Side-chain requirements of a minibinder for a Variovorax DUF4329 protein

The site considered here, on a DUF4329 domain-containing protein from Variovorax, poses a problem of mixed chemistry. It consists largely of loops, in which nonpolar side chains lie among charged residues and exposed backbone groups. A binder must cover the nonpolar surface while compensating the polar groups for the water it displaces.

Target sequence: MASPTFAPPPFPEPDQPFDTPEEAARAALQALLVQSIGNRNEFGGVICKFNNKFHVAPYFVGERNSVSPGLRLRNKGCMPVGAEAVAVAYFHTHPNVMGAGMTMQPDVFSDEDIGVANGSEVDAYIGSVSGLFLKFERSTQKTYIAGECLRNADTGPVPDWKKIKRKLNLKYEFLSPSAPEKAVVKPKPRVPDRKGPTMAPLR

Starting binder sequence: EQPLSDPILDEAEALIFALAWAKQKGDKAGQAEVRRKIREFIAREAAALGISPDELRRRIKRIFEADRVR

Folding the sequences together gives this model.
């Protein structure tokens, strides 16, 4: 008998709302990462803010070492979400390891990745072949671990970002959702908000 | 090189998203239909511009893929 297989979740519809850009990016990247690794092509797309929620525009399939996530399309790729949606980030996969003909380290944002984020005035997210889920935050110019690792295979355990960080000597901090908050009254600690899917009409 | 008009860019974008959407849905018939529309659009507009279909494809790609990441 074969080991249990994990099926990736479906890629989000443009009208599916998320509470944070990290949740939107995670849903998008998790839907794509295993097939991206299997076919060795980069996948990418744009994350949009609309009606105080976050949405994922349709994705594009790129090549071995590159993808265009759609930031040059009207409204920086957010038209399928809504004419008044605002691009806040792009995402893409890094499915390949270093080797002959593959010179890019998969567990970092490249200079080109950062250049596009800065030039388009958006943040960036990657899901790497190692399963790392990373954010480049433009406002700080820093790379963070954006959450728990993504599943990078059909079977086996979910990777452990702490183990990967230690093994590769990565210096990324974990993204803290409470650090930049301006509050009049200090909020009480709570389990992160968890919302089920909401069927909201596109505008 | 003469810039592409806004109507050409708007139609190219609509076809780009239509193809991406059909692929995302696994809609094989829809993908084939969109690819046919792309071929017709390219042939029509390339002829109107006096350039080859391949040259028009290259110009559209250059514009919309300027955000290529690694």
């Amino acid at each position: 008998m074969a080991s249990p297989t994990f099926a990736p979740p479906p890629f989000p519809e443009p009208d599916q709302p998320f509470d944070t850009p990290e949740e939107a990016a995670r849903a998008a990247l998790q839907a794509l990462l295993v097939q991206s690794i299997g076919n060795r092509n980069e996948f990418g797309g744009v994350i949009c803010k609309f009606n105080n929620k976050f949405h994922v525009a349709p994705y594009f399939v790129g090549e071995r070492n590159s993808v265009s996530p759609g930031l040059r399309l009207r409204n920086k790729g957010c038209m399928p979400v809504g004419a008044e949606a605002v691009a806040v980030a792009y995402f893409h996969t890094h499915p390949n390891v270093m080797g002959a003909g593959m010179t890019m380290q998969p567990d970092v944002f490249s200079d080109e990745d950062i250049g596009v984020a800065n030039g388009s005035e958006v943040d960036a997210y990657i899901g790497s072949v190692s399963g790392l889920f990373l954010k480049f935050e433009r406002s700080t110019q820093k790379t963070y671990i954006a959450g728990e690792c993504l599943r990078n295979a059909d079977t086996g355990p979910v990777p452990d970002w702490k183990k990967i960080k230690r093994k590769l000597n990565l210096k990324y901090e974990f993204l803290s959702p409470s650090a930049p908050e301006k509050a009049v009254v200090k909020p009480k600690p709570r389990v992160p908000d968890r919302k089920g899917p909401t069927m909201a009409p596109l505008r | 090189e003469q810039p592409l008009s806004d109507p050409i860019l708007d139609e190219a974008e609509a076809l780009i998203f239509a193809l991406a959407w059909a692929k995302q849905k696994g809609d094989k018939a829809g993908q084939a239909e969109v690819r046919r529309k792309i071929r017709e659009f390219i042939a029509r507009e390339a002829a109107a511009l006096g350039i080859s279909p391949d040259e028009l494809r290259r110009r559209i790609k250059r514009i919309f893929e300027a955000d290529r990441v690694r």

The 70-residue binder lays its first helix across target Phe60, Leu73 and Arg74. Its third helix ends near target Ser68 and leads into a terminal loop that reaches target His92 and Asp113. All structures and binding effects described here are computed estimates that await experimental testing. Each candidate is made from, and compared with, the current lead, initially the starting design.

1. Ala66Pro, at the beginning of the binder's terminal loop, is computed to be strongly unfavorable. Proline keeps alanine's contact with target Arg72, but the binder shifts and its Asp67 loses contact with target Pro69. Proline's restricted backbone may prevent the loop from settling along the target.

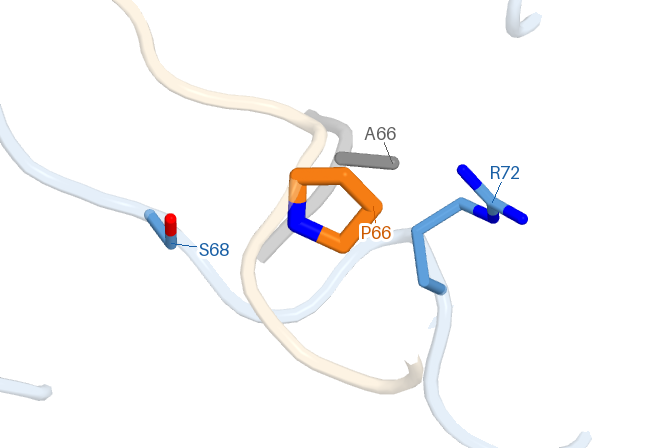
Ala66Pro near target Ser68 and Arg72, with the old side chain in gray, the new one in orange and target residues in blue. Throughout, dashed lines are the polar contacts of just the one model drawn; the discussion ignores those that don't recur across predictions.

2. With Phe17Tyr/Phe64Glu, predicted affinity falls. In the first helix, tyrosine retains contacts with target Pro58, Phe60, Leu73 and Pro80 and forms a hydrogen bond to the Gly77 backbone. In the third, glutamate only grazes target Leu73, against which phenylalanine rested. Losing this nonpolar contact is a plausible cause, although the two changes are not separated.

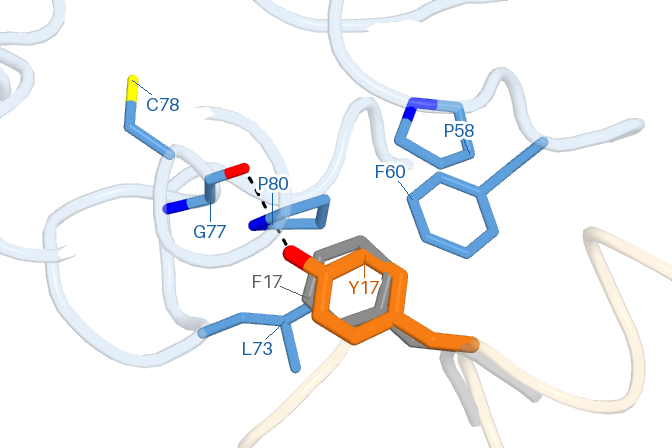
Phe17Tyr among target Pro58, Phe60, Leu73, Gly77 and Pro80.

3. Arg70Tyr, at the binder's last residue, leaves predicted binding essentially unchanged. The ring stays against target Glu112 and exchanges a contact with Met104 for one with Ser66. Hydrogen bonds from the binder backbone to target His94 and Asp113 persist, which may explain the tolerance.

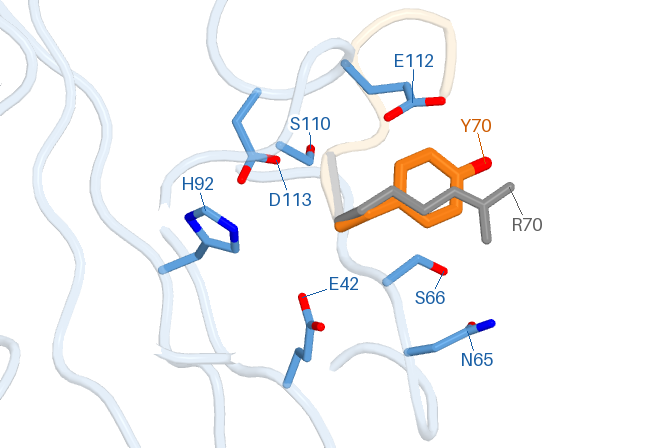
Arg70Tyr beside target Ser66, Glu112 and Asp113.

4. Predicted binding is reduced by Gln24Tyr in the first helix. Both glutamine and tyrosine lie against target Phe11 and Tyr59, so the larger ring finds no new partner. The contacts do not explain the loss.

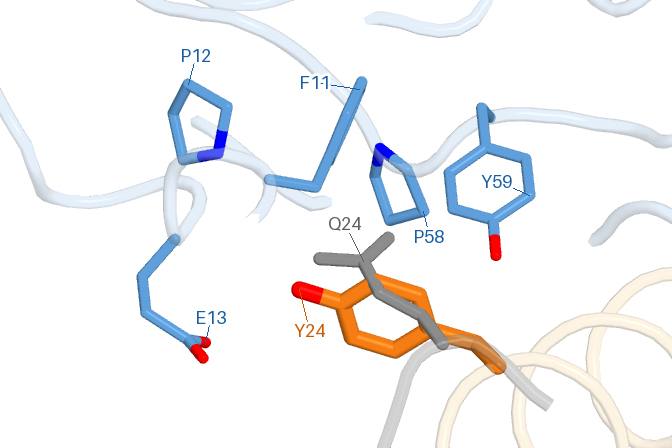
Gln24Tyr near target Phe11 and Tyr59.

5. Arg70Thr is computed to be about neutral. Threonine keeps the backbone hydrogen bonds and the contact with target Glu112, and adds a hydrogen bond to target Ser110. Its contact with target Met104 lapses, as does that of binder Trp21 with target Pro58, so small gains and losses may cancel.

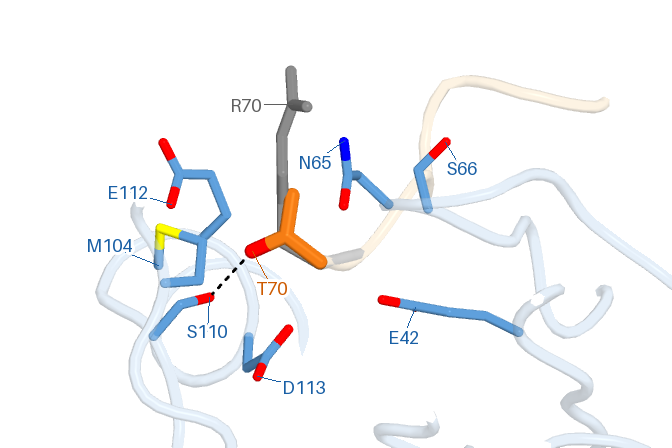
Arg70Thr with target Met104, Ser110, Glu112 and Asp113.

6. Predicted affinity holds steady with Arg70Lys. Lysine forms a salt bridge with target Glu112, while its backbone still bonds to target His94 and Asp113. Since aromatic, small polar and cationic residues fare alike, this position probably contributes mainly through its backbone.

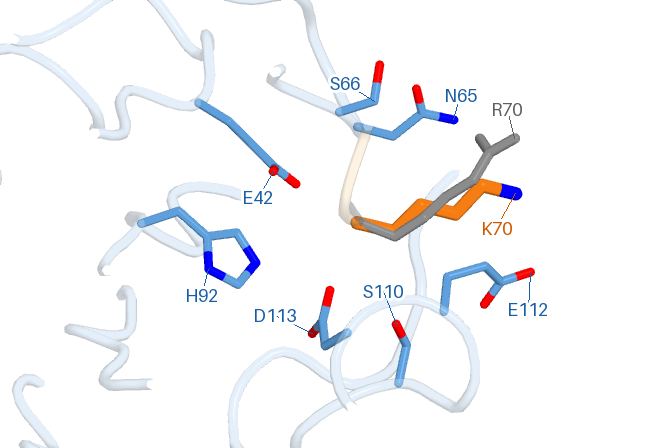
Arg70Lys near target Ser110, Glu112 and Asp113.

7. Val69Gln, in the terminal loop, sharply reduces predicted binding. Valine sits among target Val67, Tyr90, His92, Asp113 and Val116, and its backbone pairs with that of Val67. The glutamine variant cannot be placed reliably on the target, so its contacts are unknown. A longer, polar side chain presumably suits this partly hydrophobic pocket poorly.

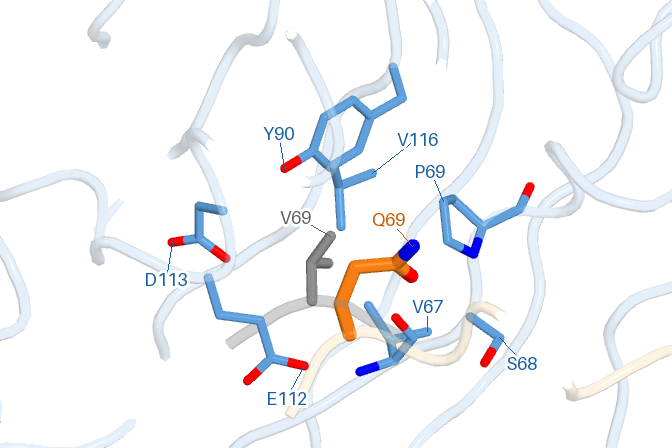
Val69Gln among target Val67, Tyr90, Asp113 and Val116.

8. With Glu13Ser in the binder's first helix, predicted affinity rises markedly. Serine gives up the salt bridge to target Arg74, yet still contacts Leu73 and Arg74 and hydrogen-bonds to the Arg74 backbone. Binder Ala14 now reaches target Met79, and binder Phe64 reaches target Arg72. The smaller residue may allow a closer fit that outweighs the lost charge pair. This candidate becomes the current lead.

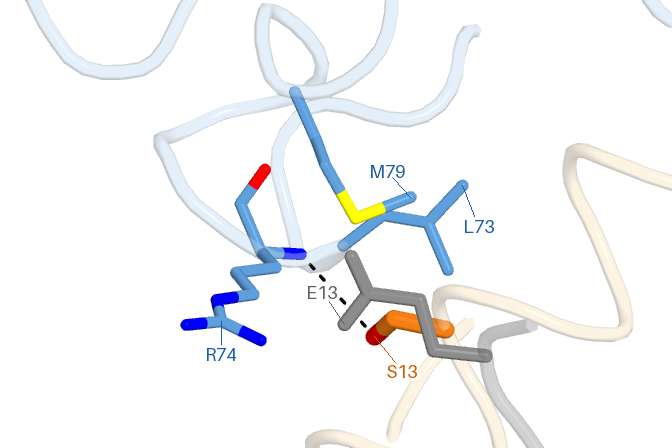
Binder change Glu13Ser beside target Leu73, Arg74 and Met79.

9. Ile63Val, in the third helix, makes no appreciable difference to predicted binding. Either side chain only brushes target Arg72. Although the binder's placement shifts, this peripheral position seems indifferent to the loss of one carbon.

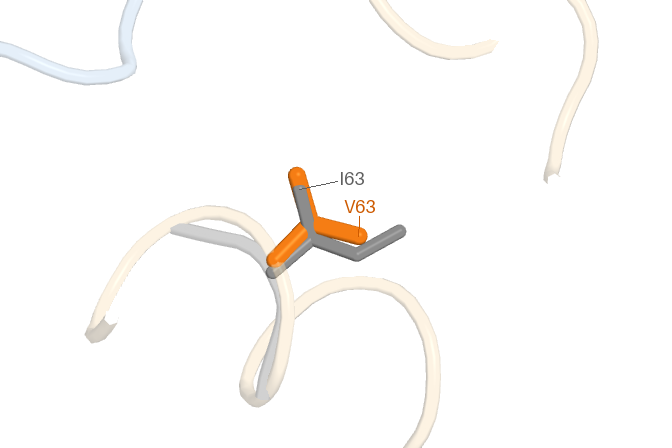
Ile63Val, with no target residue close enough to be drawn.

10. The combination Asp10Gln/Phe17Ile is computed to be roughly neutral. Glutamine, in the first helix, stays against target Arg74 and hydrogen-bonds to it. Isoleucine keeps target Leu73, Met79 and Pro80 within reach but loses Pro58, Phe60 and Gly77. Elsewhere, binder Gln24 gains a hydrogen bond to the target Tyr59 backbone, binder Ala14 leaves target Met79, and binder Lys25 loses its salt bridge with target Glu13. The new polar contacts may offset these losses.

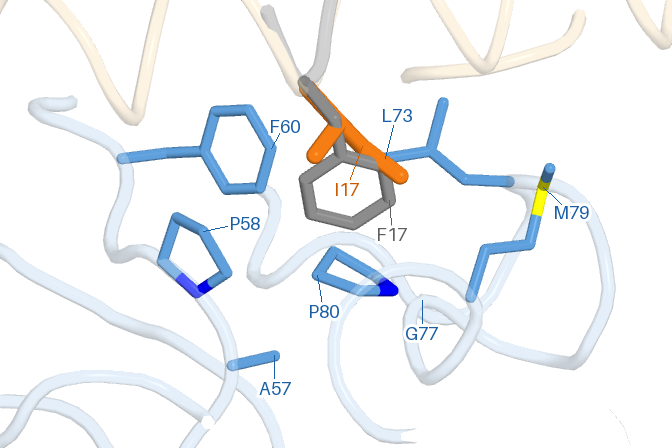
Phe17Ile with target Pro58, Phe60, Leu73, Met79 and Pro80.

11. Predicted binding is improved by Ala14Arg/Gln24Asn, both in the first helix. Arginine retains alanine's contact with target Met79. Asparagine loses target Phe11 but stays against Tyr59 and hydrogen-bonds to its backbone, for which the shorter amide may be well placed. Binder Asp6 also gains a salt bridge to target Arg74, while binder Asp10 loses close packing there. Neither change can be credited alone, and both join Ser13 in the current lead.

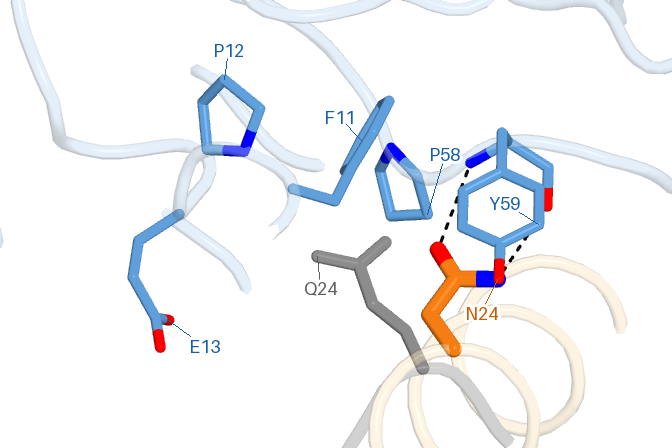
Gln24Asn near target Phe11, Pro58 and Tyr59.

12. Ala20Leu is computed to be unfavorable. Alanine, in the first helix, touches only target Phe60, whereas leucine also reaches Pro58 and Tyr59. The backbone of binder Glu65 gains a hydrogen bond to target Ser68, but binder Ile16 loses contact with target Phe60. The added bulk may hold the helix away from that ring.

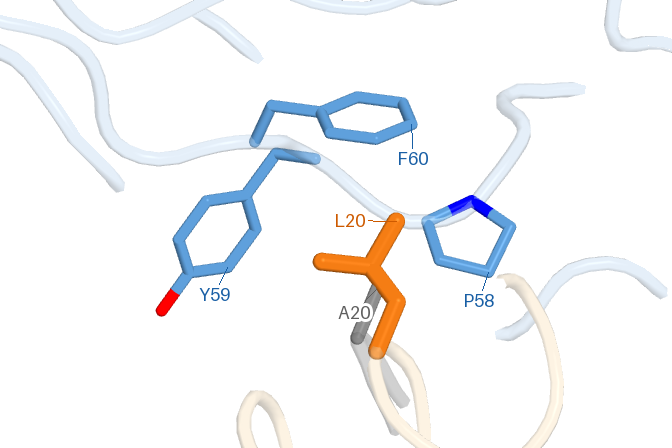
Ala20Leu beside target Pro58, Tyr59 and Phe60.

13. With Asp10Leu/Glu65Leu, predicted binding is effectively unchanged. Leucine at position 10 replaces a salt bridge to target Arg74 with simple packing, while leucine at 65, in the third helix, largely loses glutamate's contact with target Ser68. Binder Asp6 adds a backbone hydrogen bond to target Arg74, which may compensate.

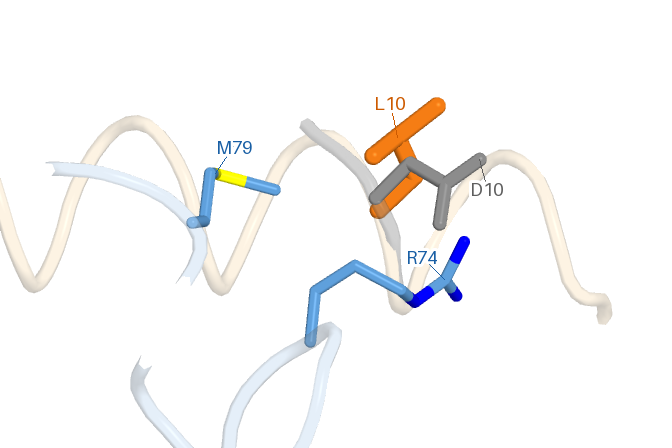
Asp10Leu near target Arg74 and Met79.

14. Ile16Leu/Phe17Tyr leaves predicted affinity about where it was. Leucine makes only glancing contact with target Phe60 and Leu73, where isoleucine fitted closely. Tyrosine preserves phenylalanine's contacts, adds target Ala57 and hydrogen-bonds to the Gly77 backbone. The changes may offset each other, or each may matter little.

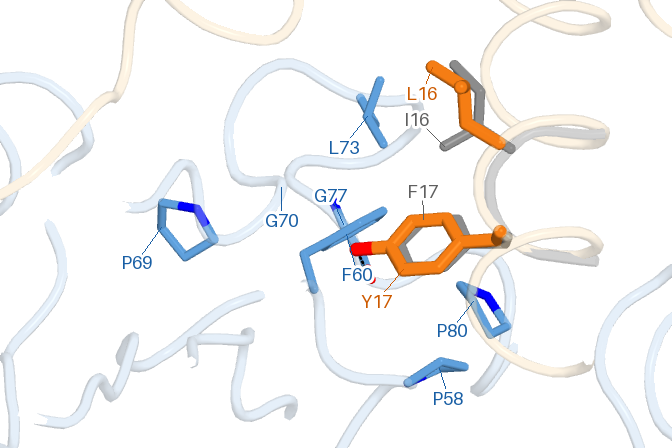
Ile16Leu/Phe17Tyr among target Pro58, Phe60, Leu73, Gly77 and Pro80.

15. Phe17Tyr/Asp67Leu is computed to be close to neutral. Tyrosine again adds target Ala57 and the bond to Gly77. In the terminal loop, aspartate's hydrogen bonds to target Ser68 and the Gly70 and Leu71 backbones give way to leucine's contacts with target Arg72 and Val116. The binder backbone now bonds to target Ser68 from positions 64 and 67, and binder Arg68 meets target Val67. These contacts may substitute for the polar network.

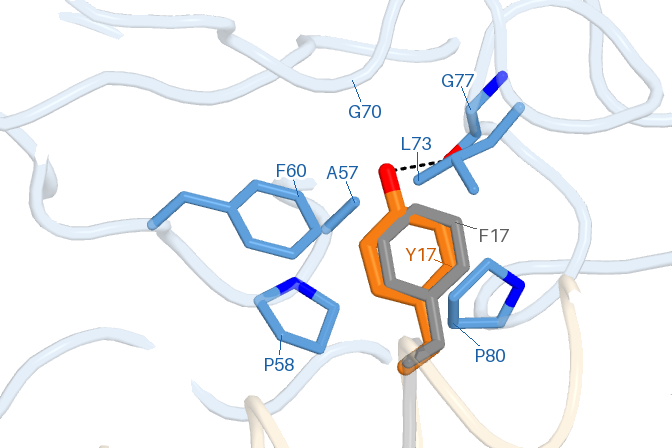
Phe17Tyr with target Ala57, Pro58, Phe60, Leu73 and Gly77.

16. Predicted affinity falls with Phe17Arg. Arginine lies against target Met79 and Pro80, abandoning the ring's contacts with Pro58, Phe60, Leu73 and Gly77. Target Arg74 also loses its salt bridge with binder Asp6 and its packing against binder Ser13. A flexible, charged side chain appears poorly matched to this nonpolar patch.

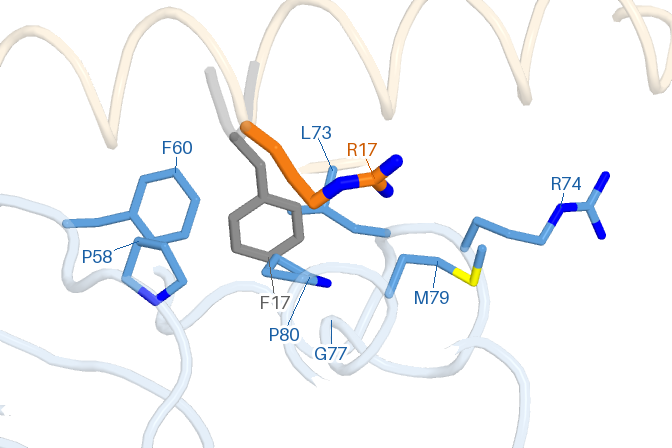
Phe17Arg among target Phe60, Leu73, Arg74, Met79 and Pro80.

The best design overall is candidate 11, which carries Glu13Ser/Ala14Arg/Gln24Asn. Its predicted binding is greatly improved over the start, and its interface is modelled with confidence.

Final binder sequence: EQPLSDPILDEASRLIFALAWAKNKGDKAGQAEVRRKIREFIAREAAALGISPDELRRRIKRIFEADRVR

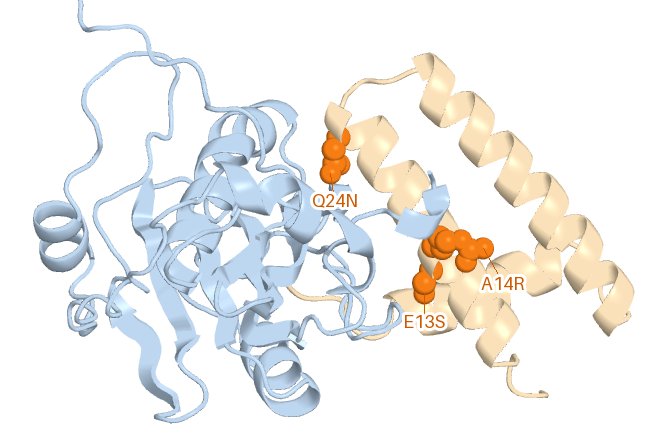
The final complex, with the target in pale blue, the binder in pale orange and the side chains changed by Glu13Ser/Ala14Arg/Gln24Asn as orange spheres.

The predictions favor a first helix that fits closely over target Phe60 and Leu73. On the binder, this means serine in preference to glutamate at 13, a small residue such as alanine at 20, and a hydrophobic side chain at 17. Phenylalanine serves there, while tyrosine and isoleucine are tolerated in certain combinations. Asn24, which bonds to the target Tyr59 backbone, is favored together with Arg14. Binder Asp6 and Asp10 pair with target Arg74, although the charge at 10 appears dispensable.

At the binder's other end, the predictions favor a compact, nonpolar Val69 and probably a nonpolar Phe64 against target Leu73. Position 70 accepts varied side chains, all of which preserve its backbone hydrogen bonds. The changes to avoid most are proline at 66 and glutamine at 69, followed by arginine at 17, leucine at 20, tyrosine at 24 and, less certainly, glutamate at 64.